# Reshaping a nanobody against WDR55

The target was WD repeat-containing protein 55 (WDR55) from Arabidopsis thaliana: MEIDLGANAFGIDFHPSTNLVAAGLIDGHLHLYRYDSDSSLVRERKVRAHKESCRAVRFIDDGQRIVTASADCSILATDVETGAQVAHLENAHEDAVNTLINVTETTIASGDDKGCVKIWDTRQRSCSHEFNAHEDYISGMTFASDSMKLVVTSGDGTLSVCNLRTSKVQSQSEFSEDELLSVVIMKNGRKVICGTQNGTLLLYSWGFFKDCSDRFVDLAPNSVDALLKLDEDRLITGCDNGIISLVGILPNRIIQPIGSHDYPIEDLALSHDKKFLGSTAHDSMLKLWNLEEILEGSNVNSGNASGAAEDSDSDNDGMDLDNDPSKSSKGSKRKTKSKANTLNATNNFFADL

The starting binder was this nanobody: DVQLVESGGGLVQPGGSLRLSCAASGFTFSRYYVGWFRQAPGKEREFIGAISYSGGSTYYAVSEKGRFTISRDNSKNTLYLQMNSLRPEDTAVYYCAAQKRYFLGYTYEYDYWGQGTLVTVSS

Co-folded model of the target and the binder:
Amino acid sequence: MEIDLGANAFGIDFHPSTNLVAAGLIDGHLHLYRYDSDSSLVRERKVRAHKESCRAVRFIDDGQRIVTASADCSILATDVETGAQVAHLENAHEDAVNTLINVTETTIASGDDKGCVKIWDTRQRSCSHEFNAHEDYISGMTFASDSMKLVVTSGDGTLSVCNLRTSKVQSQSEFSEDELLSVVIMKNGRKVICGTQNGTLLLYSWGFFKDCSDRFVDLAPNSVDALLKLDEDRLITGCDNGIISLVGILPNRIIQPIGSHDYPIEDLALSHDKKFLGSTAHDSMLKLWNLEEILEGSNVNSGNASGAAEDSDSDNDGMDLDNDPSKSSKGSKRKTKSKANTLNATNNFFADL
Amino acid sequence: DVQLVESGGGLVQPGGSLRLSCAASGFTFSRYYVGWFRQAPGKEREFIGAISYSGGSTYYAVSEKGRFTISRDNSKNTLYLQMNSLRPEDTAVYYCAAQKRYFLGYTYEYDYWGQGTLVTVSS
Repeated sequence: MEIDLGANAFGIDFHPSTNLVAAGLIDGHLHLYRYDSDSSLVRERKVRAHKESCRAVRFIDDGQRIVTASADCSILATDVETGAQVAHLENAHEDAVNTLINVTETTIASGDDKGCVKIWDTRQRSCSHEFNAHEDYISGMTFASDSMKLVVTSGDGTLSVCNLRTSKVQSQSEFSEDELLSVVIMKNGRKVICGTQNGTLLLYSWGFFKDCSDRFVDLAPNSVDALLKLDEDRLITGCDNGIISLVGILPNRIIQPIGSHDYPIEDLALSHDKKFLGSTAHDSMLKLWNLEEILEGSNVNSGNASGAAEDSDSDNDGMDLDNDPSKSSKGSKRKTKSKANTLNATNNFFADL
Repeated sequence: DVQLVESGGGLVQPGGSLRLSCAASGFTFSRYYVGWFRQAPGKEREFIGAISYSGGSTYYAVSEKGRFTISRDNSKNTLYLQMNSLRPEDTAVYYCAAQKRYFLGYTYEYDYWGQGTLVTVSS
């Protein structure tokens, strides 16, 4: 199922318990869509969240609120039920904010166009950590909750590991010869997978971050702008050729296509029940792909009311797996501002990092 | 210093063709998405199209209807715009631009801009 958003979306996130999906748009709007099992996709709300592009979106507080980040350097919290602004961190960063992730129940992380990463306490509405390991835009972040470490990728071609317990950048990779655009943790925390601008996946062993331990080069030579962990052995890639693929890791292989857009993929996310994959691209489209059918590996005739002509897309497999939210990365350059750290934020909720 | 320098503009008759070039220096050209914009007098800057870093994918504004072709030569650090079947309404200053992240028509997402080259289509 699909809908025209009216503008390109940067980020997408699914509500943690209901059939609601949020998109942050390049024109600064936040859209909320309700979907159901009969493939209905309806806009429930449109909010003018920011004056410039809304580059990242995340549900927080058990889905009661949405946090958005923008090229206007601000972070905003919006109440899901009313659409009202509940907190606004004007000048949260000195430059455009590209990425958000959920860290703990009470903390979020944000990354900007100049390589600054900040950790925010949503109850105290304050910045608790700042990391400046990178010389170019932050492209992706993912969190290892068992060790309290944030893995950060950047357009400077490096990956860093920020230790939230010590407030220090614990390690940083050597230059990988390409920009790192996306990141996930897999193999029960033992491997970190990065997507690159040239289409290679770089595999780092946990704790040995100076250089990658393996490379997966069988993808097309198209940038891997989005990575999404499906389970500990499989991930989903979204590339700038518009192709969405299911990919196995160790052994490394392309398992099957899932779907496509005619334009570069911008972001991917999984629904709360893992039945749908959401994709956004430079075609102003939001598409939802039925993964439950894809994971069954065929057009399963299991008594659909309408005779079940599922189709064509390899995204018709169903699947039950862990889901780590890891990124909504975009990367873009913007003007700098002074170092004011003022904040108001609320919330948190993260059980499944 | 980063530079993008357009050339090949000039006066052309309606129905004619023109090829614009954009020479890049001061950055790793092959790692950037690059595109063309134009600005007619009294109008906002308008997206024409863009091309991926390898040249494998090209994207055009909906209004362009296949008259224009974008290409790049990474060995020469040069972006090209071939314009055919030119009309008086194509009269504008044409700009090249580069970005690390690809967003089709939004000018504030581009990192570097050229100074522009004037194309005039008139009899």

The site on WDR55 consisted mostly of loops. It was rich in acidic residues, including Asp113, Asp136, Glu179 and Asp240, with a positive charge at Arg55. The target's Phe10, Ile26, Tyr137 and Tyr263 offered nonpolar and aromatic surface. Both chains are numbered sequentially, without an antibody scheme, and CDR1, CDR2 and CDR3 are the nanobody's binding loops.

Nothing was measured at the bench: all structures and effects on binding were computed.

## 1. Gln99→Gly/Leu104→Ser

Gln99→Gly/Leu104→Ser was predicted to leave binding as poor as before. Both substitutions trimmed CDR3 side chains, and glycine generally loosens a backbone. Neither this design nor the starting nanobody could be placed reliably on the target. The starting sequence remained the parent, the running best on which each new design was built.

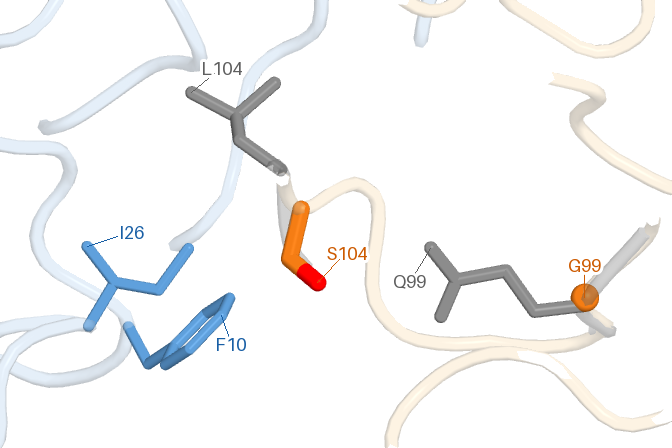
Gln99→Gly/Leu104→Ser near target Phe10 and Ile26, with the old binder overlaid on the new pose, old side chains gray, new ones orange and target residues blue. Each close-up shows one of several predicted models, with close polar atoms joined by dashes; the text counts only contacts that most of the models share.

## 2. Gln99→Glu/Leu104→Thr/Thr107→Pro

Predicted binding stayed just as weak with Gln99→Glu/Leu104→Thr/Thr107→Pro. CDR3 received a negative charge, a small polar side chain and a backbone constraint, but no dependable binding mode emerged. The parent was unchanged.

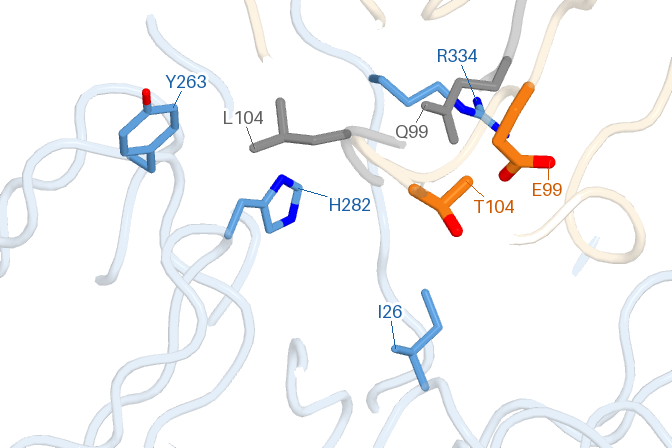
Gln99→Glu and Leu104→Thr with target Ile26, Tyr263, His282 and Arg334.

## 3. Arg31→Ser/Phe103→Tyr

Arg31→Ser/Phe103→Tyr was predicted to be neither helpful nor harmful. Removing a charge from CDR1 and adding a hydroxyl to CDR3 left the nanobody's position uncertain, with no contacts to interpret. Neither substitution was kept.

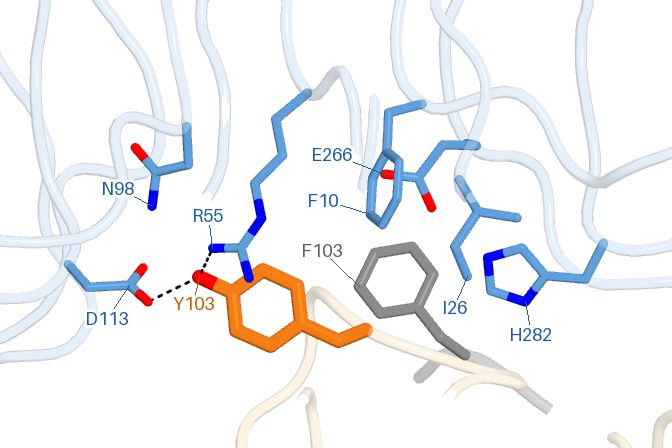
Phe103→Tyr with target residues including Phe10, Ile26, Glu266 and His282.

## 4. Ser52→Thr/Leu104→Ile

Ser52→Thr/Leu104→Ile was predicted to improve binding. The nanobody now had a credible pose, with Thr52 in CDR2 resting against target Asp240 and Ile104 in CDR3 grazing target His282.

Both new side chains branch right next to the backbone, restricting its motion, so they may have steadied their loops. Their contributions could not be separated, and both passed into the new parent.

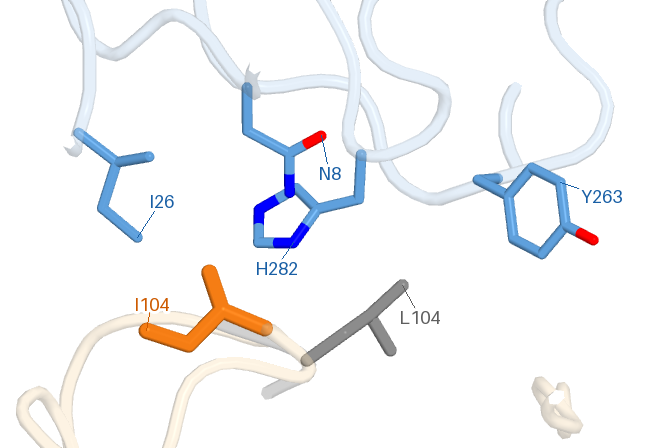
Leu104→Ile with target Asn8, Ile26, Tyr263 and His282.

## 5. Tyr33→Arg/Thr52→Ser/Ile104→Ser

The combination Tyr33→Arg/Thr52→Ser/Ile104→Ser was predicted to impair binding and was dropped. In the parent, Tyr33 hydrogen-bonded to target Asp240, Thr52 lay against the same residue, and Ile104 brushed target His282. Arginine might seem a natural partner for an aspartate, but with all three positions changed, the pose became unreliable.

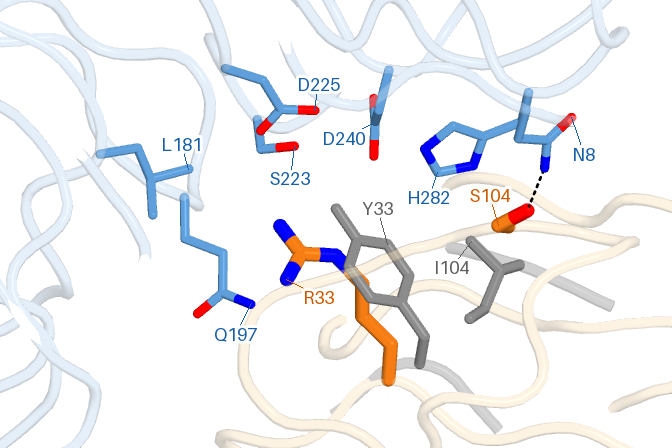
Tyr33→Arg and Ile104→Ser with target residues including Ser223, Asp225, Asp240 and His282.

## 6. Tyr102→Phe/Ile104→Ser

The prediction for Tyr102→Phe/Ile104→Ser was that it was probably harmful. The parent's Tyr102 leaned on target Phe10 and Arg55, while its Ile104 just reached target His282. The variant had no clear placement and was set aside. Losing the tyrosine hydroxyl, the isoleucine's nonpolar bulk or both could have been responsible.

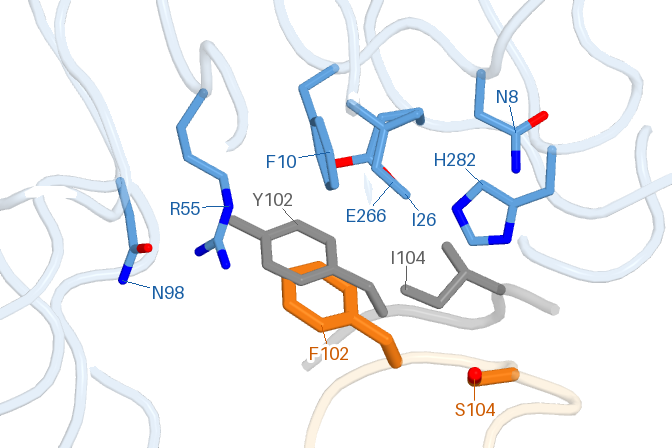
Tyr102→Phe/Ile104→Ser with target residues including Phe10, Arg55 and His282.

## 7. Ala50→Arg/Thr52→Ser/Ile104→Ser

Ala50→Arg/Thr52→Ser/Ile104→Ser was predicted to be harmful. The binder's Ala50 had made no consistent target contact, and a long, charged arginine may have been hard to accommodate there. The serines also replaced the branched side chains that had met target Asp240 and His282. No trustworthy pose remained, so design 4 stayed the parent.

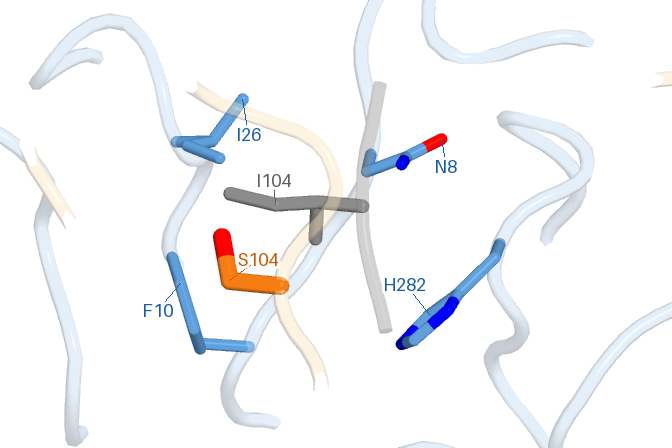
Ile104→Ser with target Asn8, Phe10, Ile26 and His282.

## 8. Ser54→Thr/Glu109→Tyr

Ser54→Thr/Glu109→Tyr was predicted to improve binding greatly. In CDR2, Ser54 had only skimmed target Pro221, whereas Thr54 hydrogen-bonded to that proline's backbone and sat against target Asn198. In CDR3, Tyr109 kept the contact with target Ile26 but gave up the glutamate's salt bridge to target Arg55.

The nanobody also moved. Its Arg101 gained a salt bridge to target Asp113, while its Arg31, Lys100 and Tyr108 lost packing against target Asp178, Tyr137 and Ile26, respectively. A snugger CDR2, a ring beside a nonpolar patch and less negative charge facing an acidic site could all have contributed. This design became the parent.

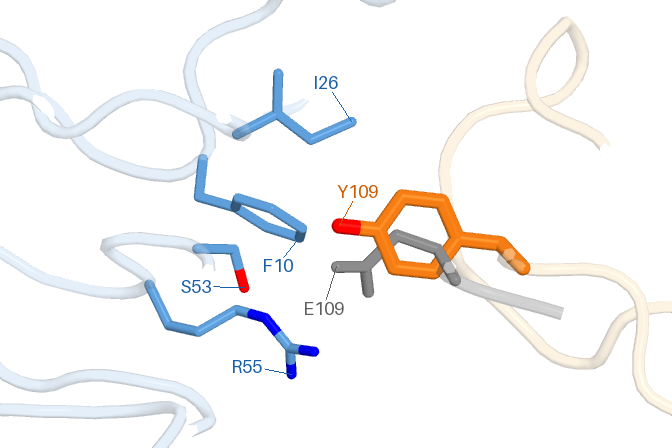
Glu109→Tyr with target Phe10, Ile26, Ser53 and Arg55.

## 9. Lys100→Arg

Lys100→Arg was predicted to be harmless, with no real gain. Like the lysine, arginine formed salt bridges to target Asp136 and Glu179. It added a hydrogen bond to the backbone of target Gly155, but also pressed against the like-charged target Arg334.

As the pose adjusted, the binder's Thr28 and Arg31 gained hydrogen bonds, while its Tyr102 and Phe103 lost some contacts. These changes may have cancelled out, and design 8 remained the parent.

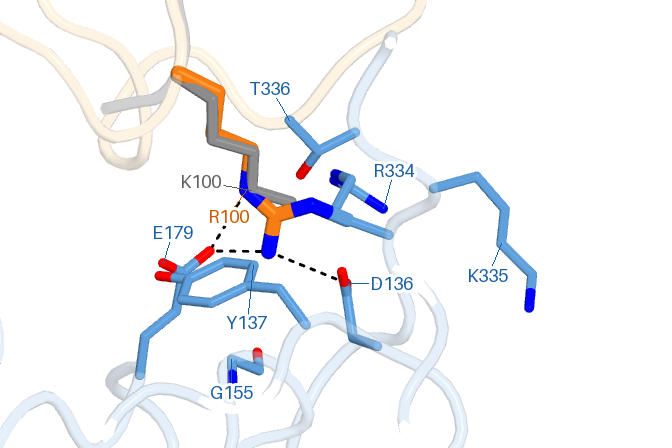
Lys100→Arg with target residues including Asp136, Gly155, Glu179 and Arg334, the old binder overlaid on the new pose.

## 10. Tyr33→Lys/Arg101→His

Binding was predicted to be severely impaired by Tyr33→Lys/Arg101→His. The pair removed the tyrosine that bonded to target Asp240 and the arginine that paired with target Asp113 and lay against target Tyr137. Lysine has no ring, and histidine is shorter than arginine and usually neutral, which may explain why a well-defined pose disappeared. Both were discarded.

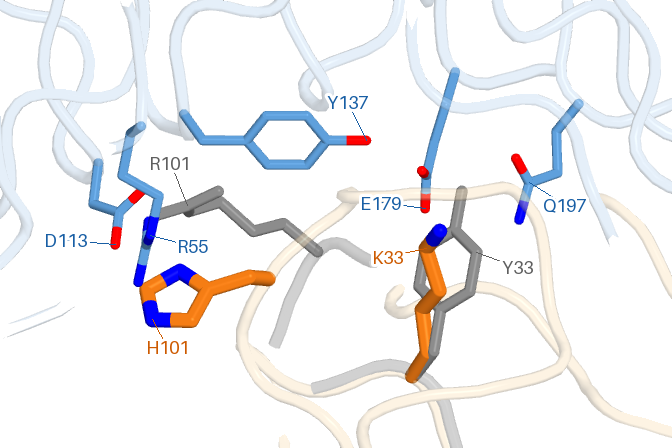
Tyr33→Lys/Arg101→His with target residues including Asp113, Tyr137 and Gln197, the old binder overlaid on the new pose.

## 11. Thr52→Ser/Gly55→Ser

Thr52→Ser/Gly55→Ser was predicted to be very harmful. The parent's Thr52 had rested on target Asp240, while its Gly55 had no lasting contact, and the variant could no longer be positioned with confidence. The threonine's methyl group may have mattered, or CDR2 may have needed a turn that glycine makes more easily than serine. The parent stood.

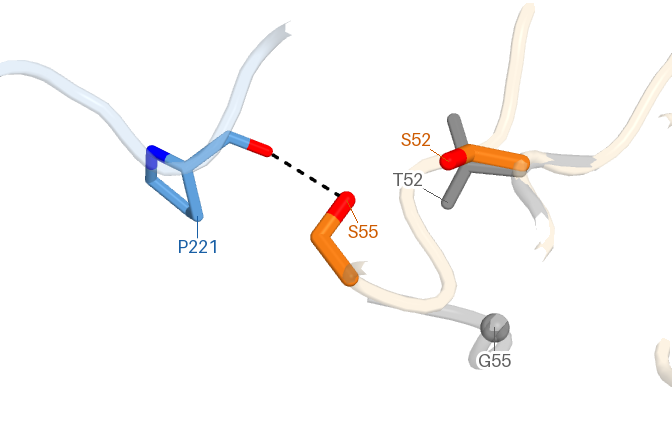
Thr52→Ser/Gly55→Ser with target Pro221, the old binder overlaid on the new pose.

## 12. Arg31→Lys/Tyr53→Arg

Arg31→Lys/Tyr53→Arg was predicted to impair binding sharply and was not kept. Tyr53 had packed against target Gln197 and Ser223. Its replacement still met Gln197, hydrogen-bonded to Ser223 and formed a salt bridge to target Glu179. Lys31 retained the bond to the backbone of target Glu177 but lost the arginine's contacts with Glu179 and Gln197.

The nanobody shifted, gaining contacts through its Tyr33 and Tyr59 while its Tyr102 let go of target Phe10 and Arg55. An attractive local salt bridge may have come at the expense of CDR3's fit.

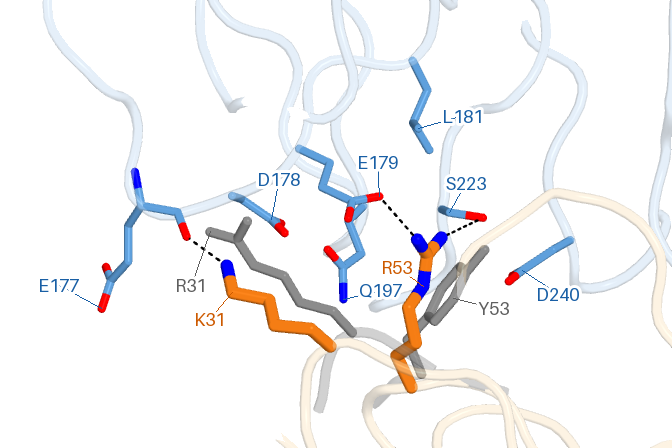
Arg31→Lys/Tyr53→Arg with target residues including Glu177, Glu179, Gln197 and Ser223.

## 13. Arg31→Lys/Lys100→Arg

The pair Arg31→Lys/Lys100→Arg was predicted to be helpful and was carried forward. In an altered pose, Arg100 preserved the salt bridges to target Asp136 and Glu179 and added packing against target Tyr137, a good match for arginine's flat end. Lys31 maintained contacts with target Glu179 and Gln197 but lost the bond to the backbone of target Glu177.

Arg100 alone had been neutral in design 9, so the benefit apparently depended on Lys31 here, perhaps through how the nanobody was seated.

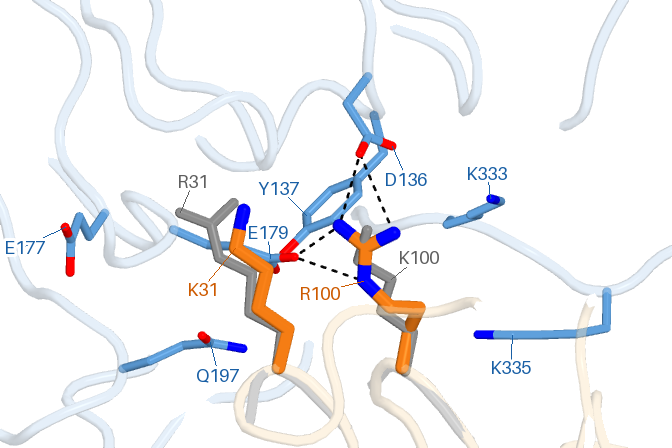
Arg31→Lys/Lys100→Arg with target residues including Asp136, Tyr137, Glu177 and Glu179, the old binder overlaid on the new pose.

## 14. Tyr33→Trp/Val62→Asp

Tyr33→Trp/Val62→Asp was predicted to impair binding. Tryptophan lay against target Asp240 and Pro264 but lacked the tyrosine's hydrogen bond to Asp240. In the framework, position 62 traded glancing contacts with target Phe350 and Asp352 for a backbone hydrogen bond with target Ala345.

The binder moved, gaining contacts through its Glu46 and Ser57. However, its Tyr102 left target Phe10, and its Phe103 left target Asn8 and Ile26. The losses plausibly outweighed the gains, and design 13 remained the parent.

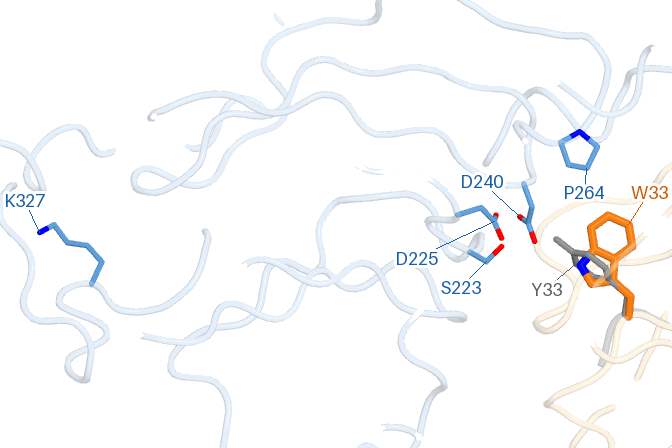
Tyr33→Trp with target residues including Ser223, Asp240 and Pro264.

## 15. Asp111→Trp

Predicted binding hardly changed with Asp111→Trp. Neither side chain engaged the target consistently, which may be why so large a change in CDR3 was tolerated. A shift in pose added contacts through the binder's Ser57, Tyr60 and Val62 and separated its Tyr106 from target Asn8. The substitution was not adopted.

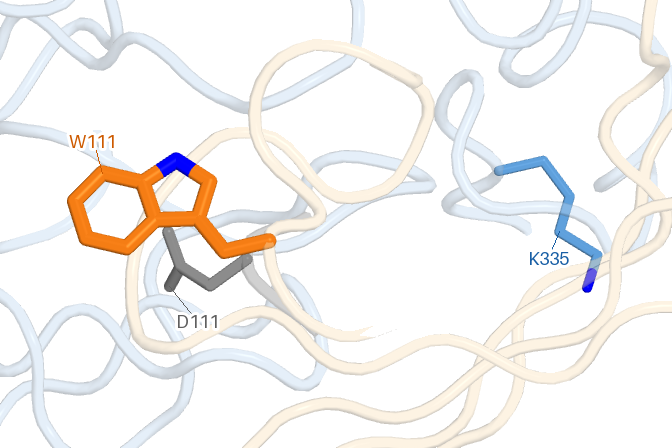
Asp111→Trp with target Lys335.

## 16. Lys31→Arg/Thr107→Pro

Lys31→Arg/Thr107→Pro was predicted to improve binding, giving a new parent. The restored Arg31 regained its hydrogen bond to the backbone of target Glu177 and stayed against target Glu179, though the bond to target Gln197 was lost. The binder resettled, bringing its Ser57 against target Asn241 and its Tyr59 against target Asp262.

Position 107 made no regular target contact before or after. Yet only Pro107 distinguished this sequence from design 9, which indirectly suggests that it helped, possibly by stiffening CDR3.

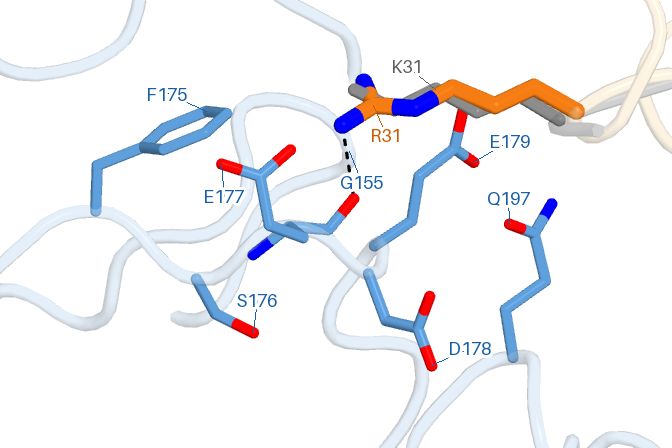
Lys31→Arg with target residues including Glu177, Asp178, Glu179 and Gln197.

## 17. Arg101→Phe

Arg101→Phe was predicted to be highly harmful and was rejected. Phenylalanine still lay against target Tyr137, and the swap removed a positive charge near target Arg55, but the salt bridge to target Asp113 was gone. The binder's Tyr102 also lost its hydrogen bond to Asp113, and its Tyr59 and Tyr106 parted from target Asp262 and Ile26, respectively.

A new salt bridge from binder Arg31 to target Glu179 did not compensate. Pairing with Asp113 therefore seemed to matter more than relieving the nearby repulsion.

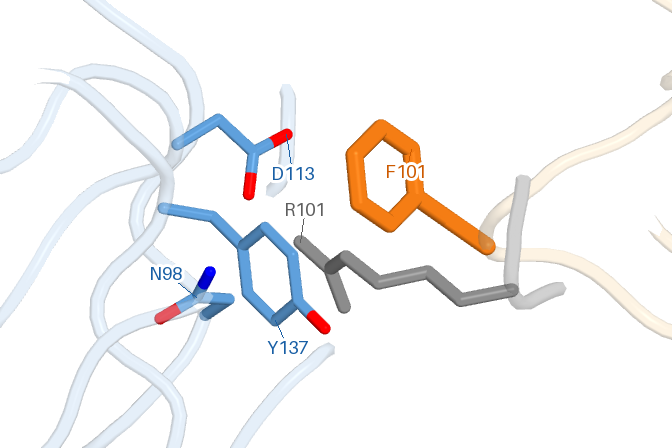
Arg101→Phe with target Asn98, Asp113 and Tyr137.

## What WDR55 wants from a binder

Design 16 was the best overall, with far better predicted binding than the starting nanobody: DVQLVESGGGLVQPGGSLRLSCAASGFTFSRYYVGWFRQAPGKEREFIGAITYTGGSTYYAVSEKGRFTISRDNSKNTLYLQMNSLRPEDTAVYYCAAQRRYFIGYPYYYDYWGQGTLVTVSS

It carried Ser52→Thr/Ser54→Thr/Lys100→Arg/Leu104→Ile/Thr107→Pro/Glu109→Tyr, and its interface was modelled with confidence.

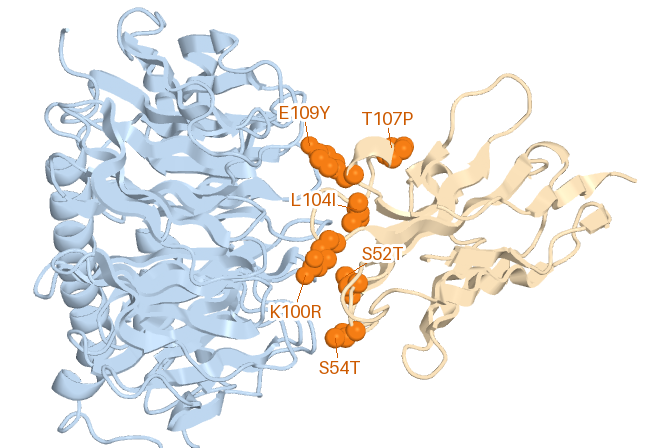
The final complex, with the target pale blue, the binder pale orange and side chains that differ from the start as orange spheres.

The predictions favored precisely placed positive charges in CDR3: Arg101 against target Asp113, the best isolated evidence, and arginine or lysine at binder position 100 against target Asp136 and Glu179. Beside these they favored aromatic rings, with the binder's Tyr102 meeting target Phe10, Arg55 and Asp113, and its Phe103, Tyr106 and Tyr109 gathered around target Ile26. Ile104, against target Tyr263, and Pro107 may have helped shape that loop.

In CDR1 and CDR2, the preferred arrangement put a hydrogen-bonding Tyr33 and a branched Thr52 against target Asp240, Tyr53 against target Gln197 and Ser223, and Thr54 at the backbone of target Pro221. A long basic side chain at binder position 31 lay along target Glu179, while binder Tyr59 covered target Asp262 to Pro264. Much of this evidence came from combined substitutions or from contacts alone.

The predictions disfavored replacing the binder's Arg101, as well as combinations that put basic residues in place of its Tyr33 or Tyr53, or serine at its positions 52 or 104. Even at this acidic site, added positive charge was not enough, and new contacts tended not to pay when the CDR3 aromatics lost theirs.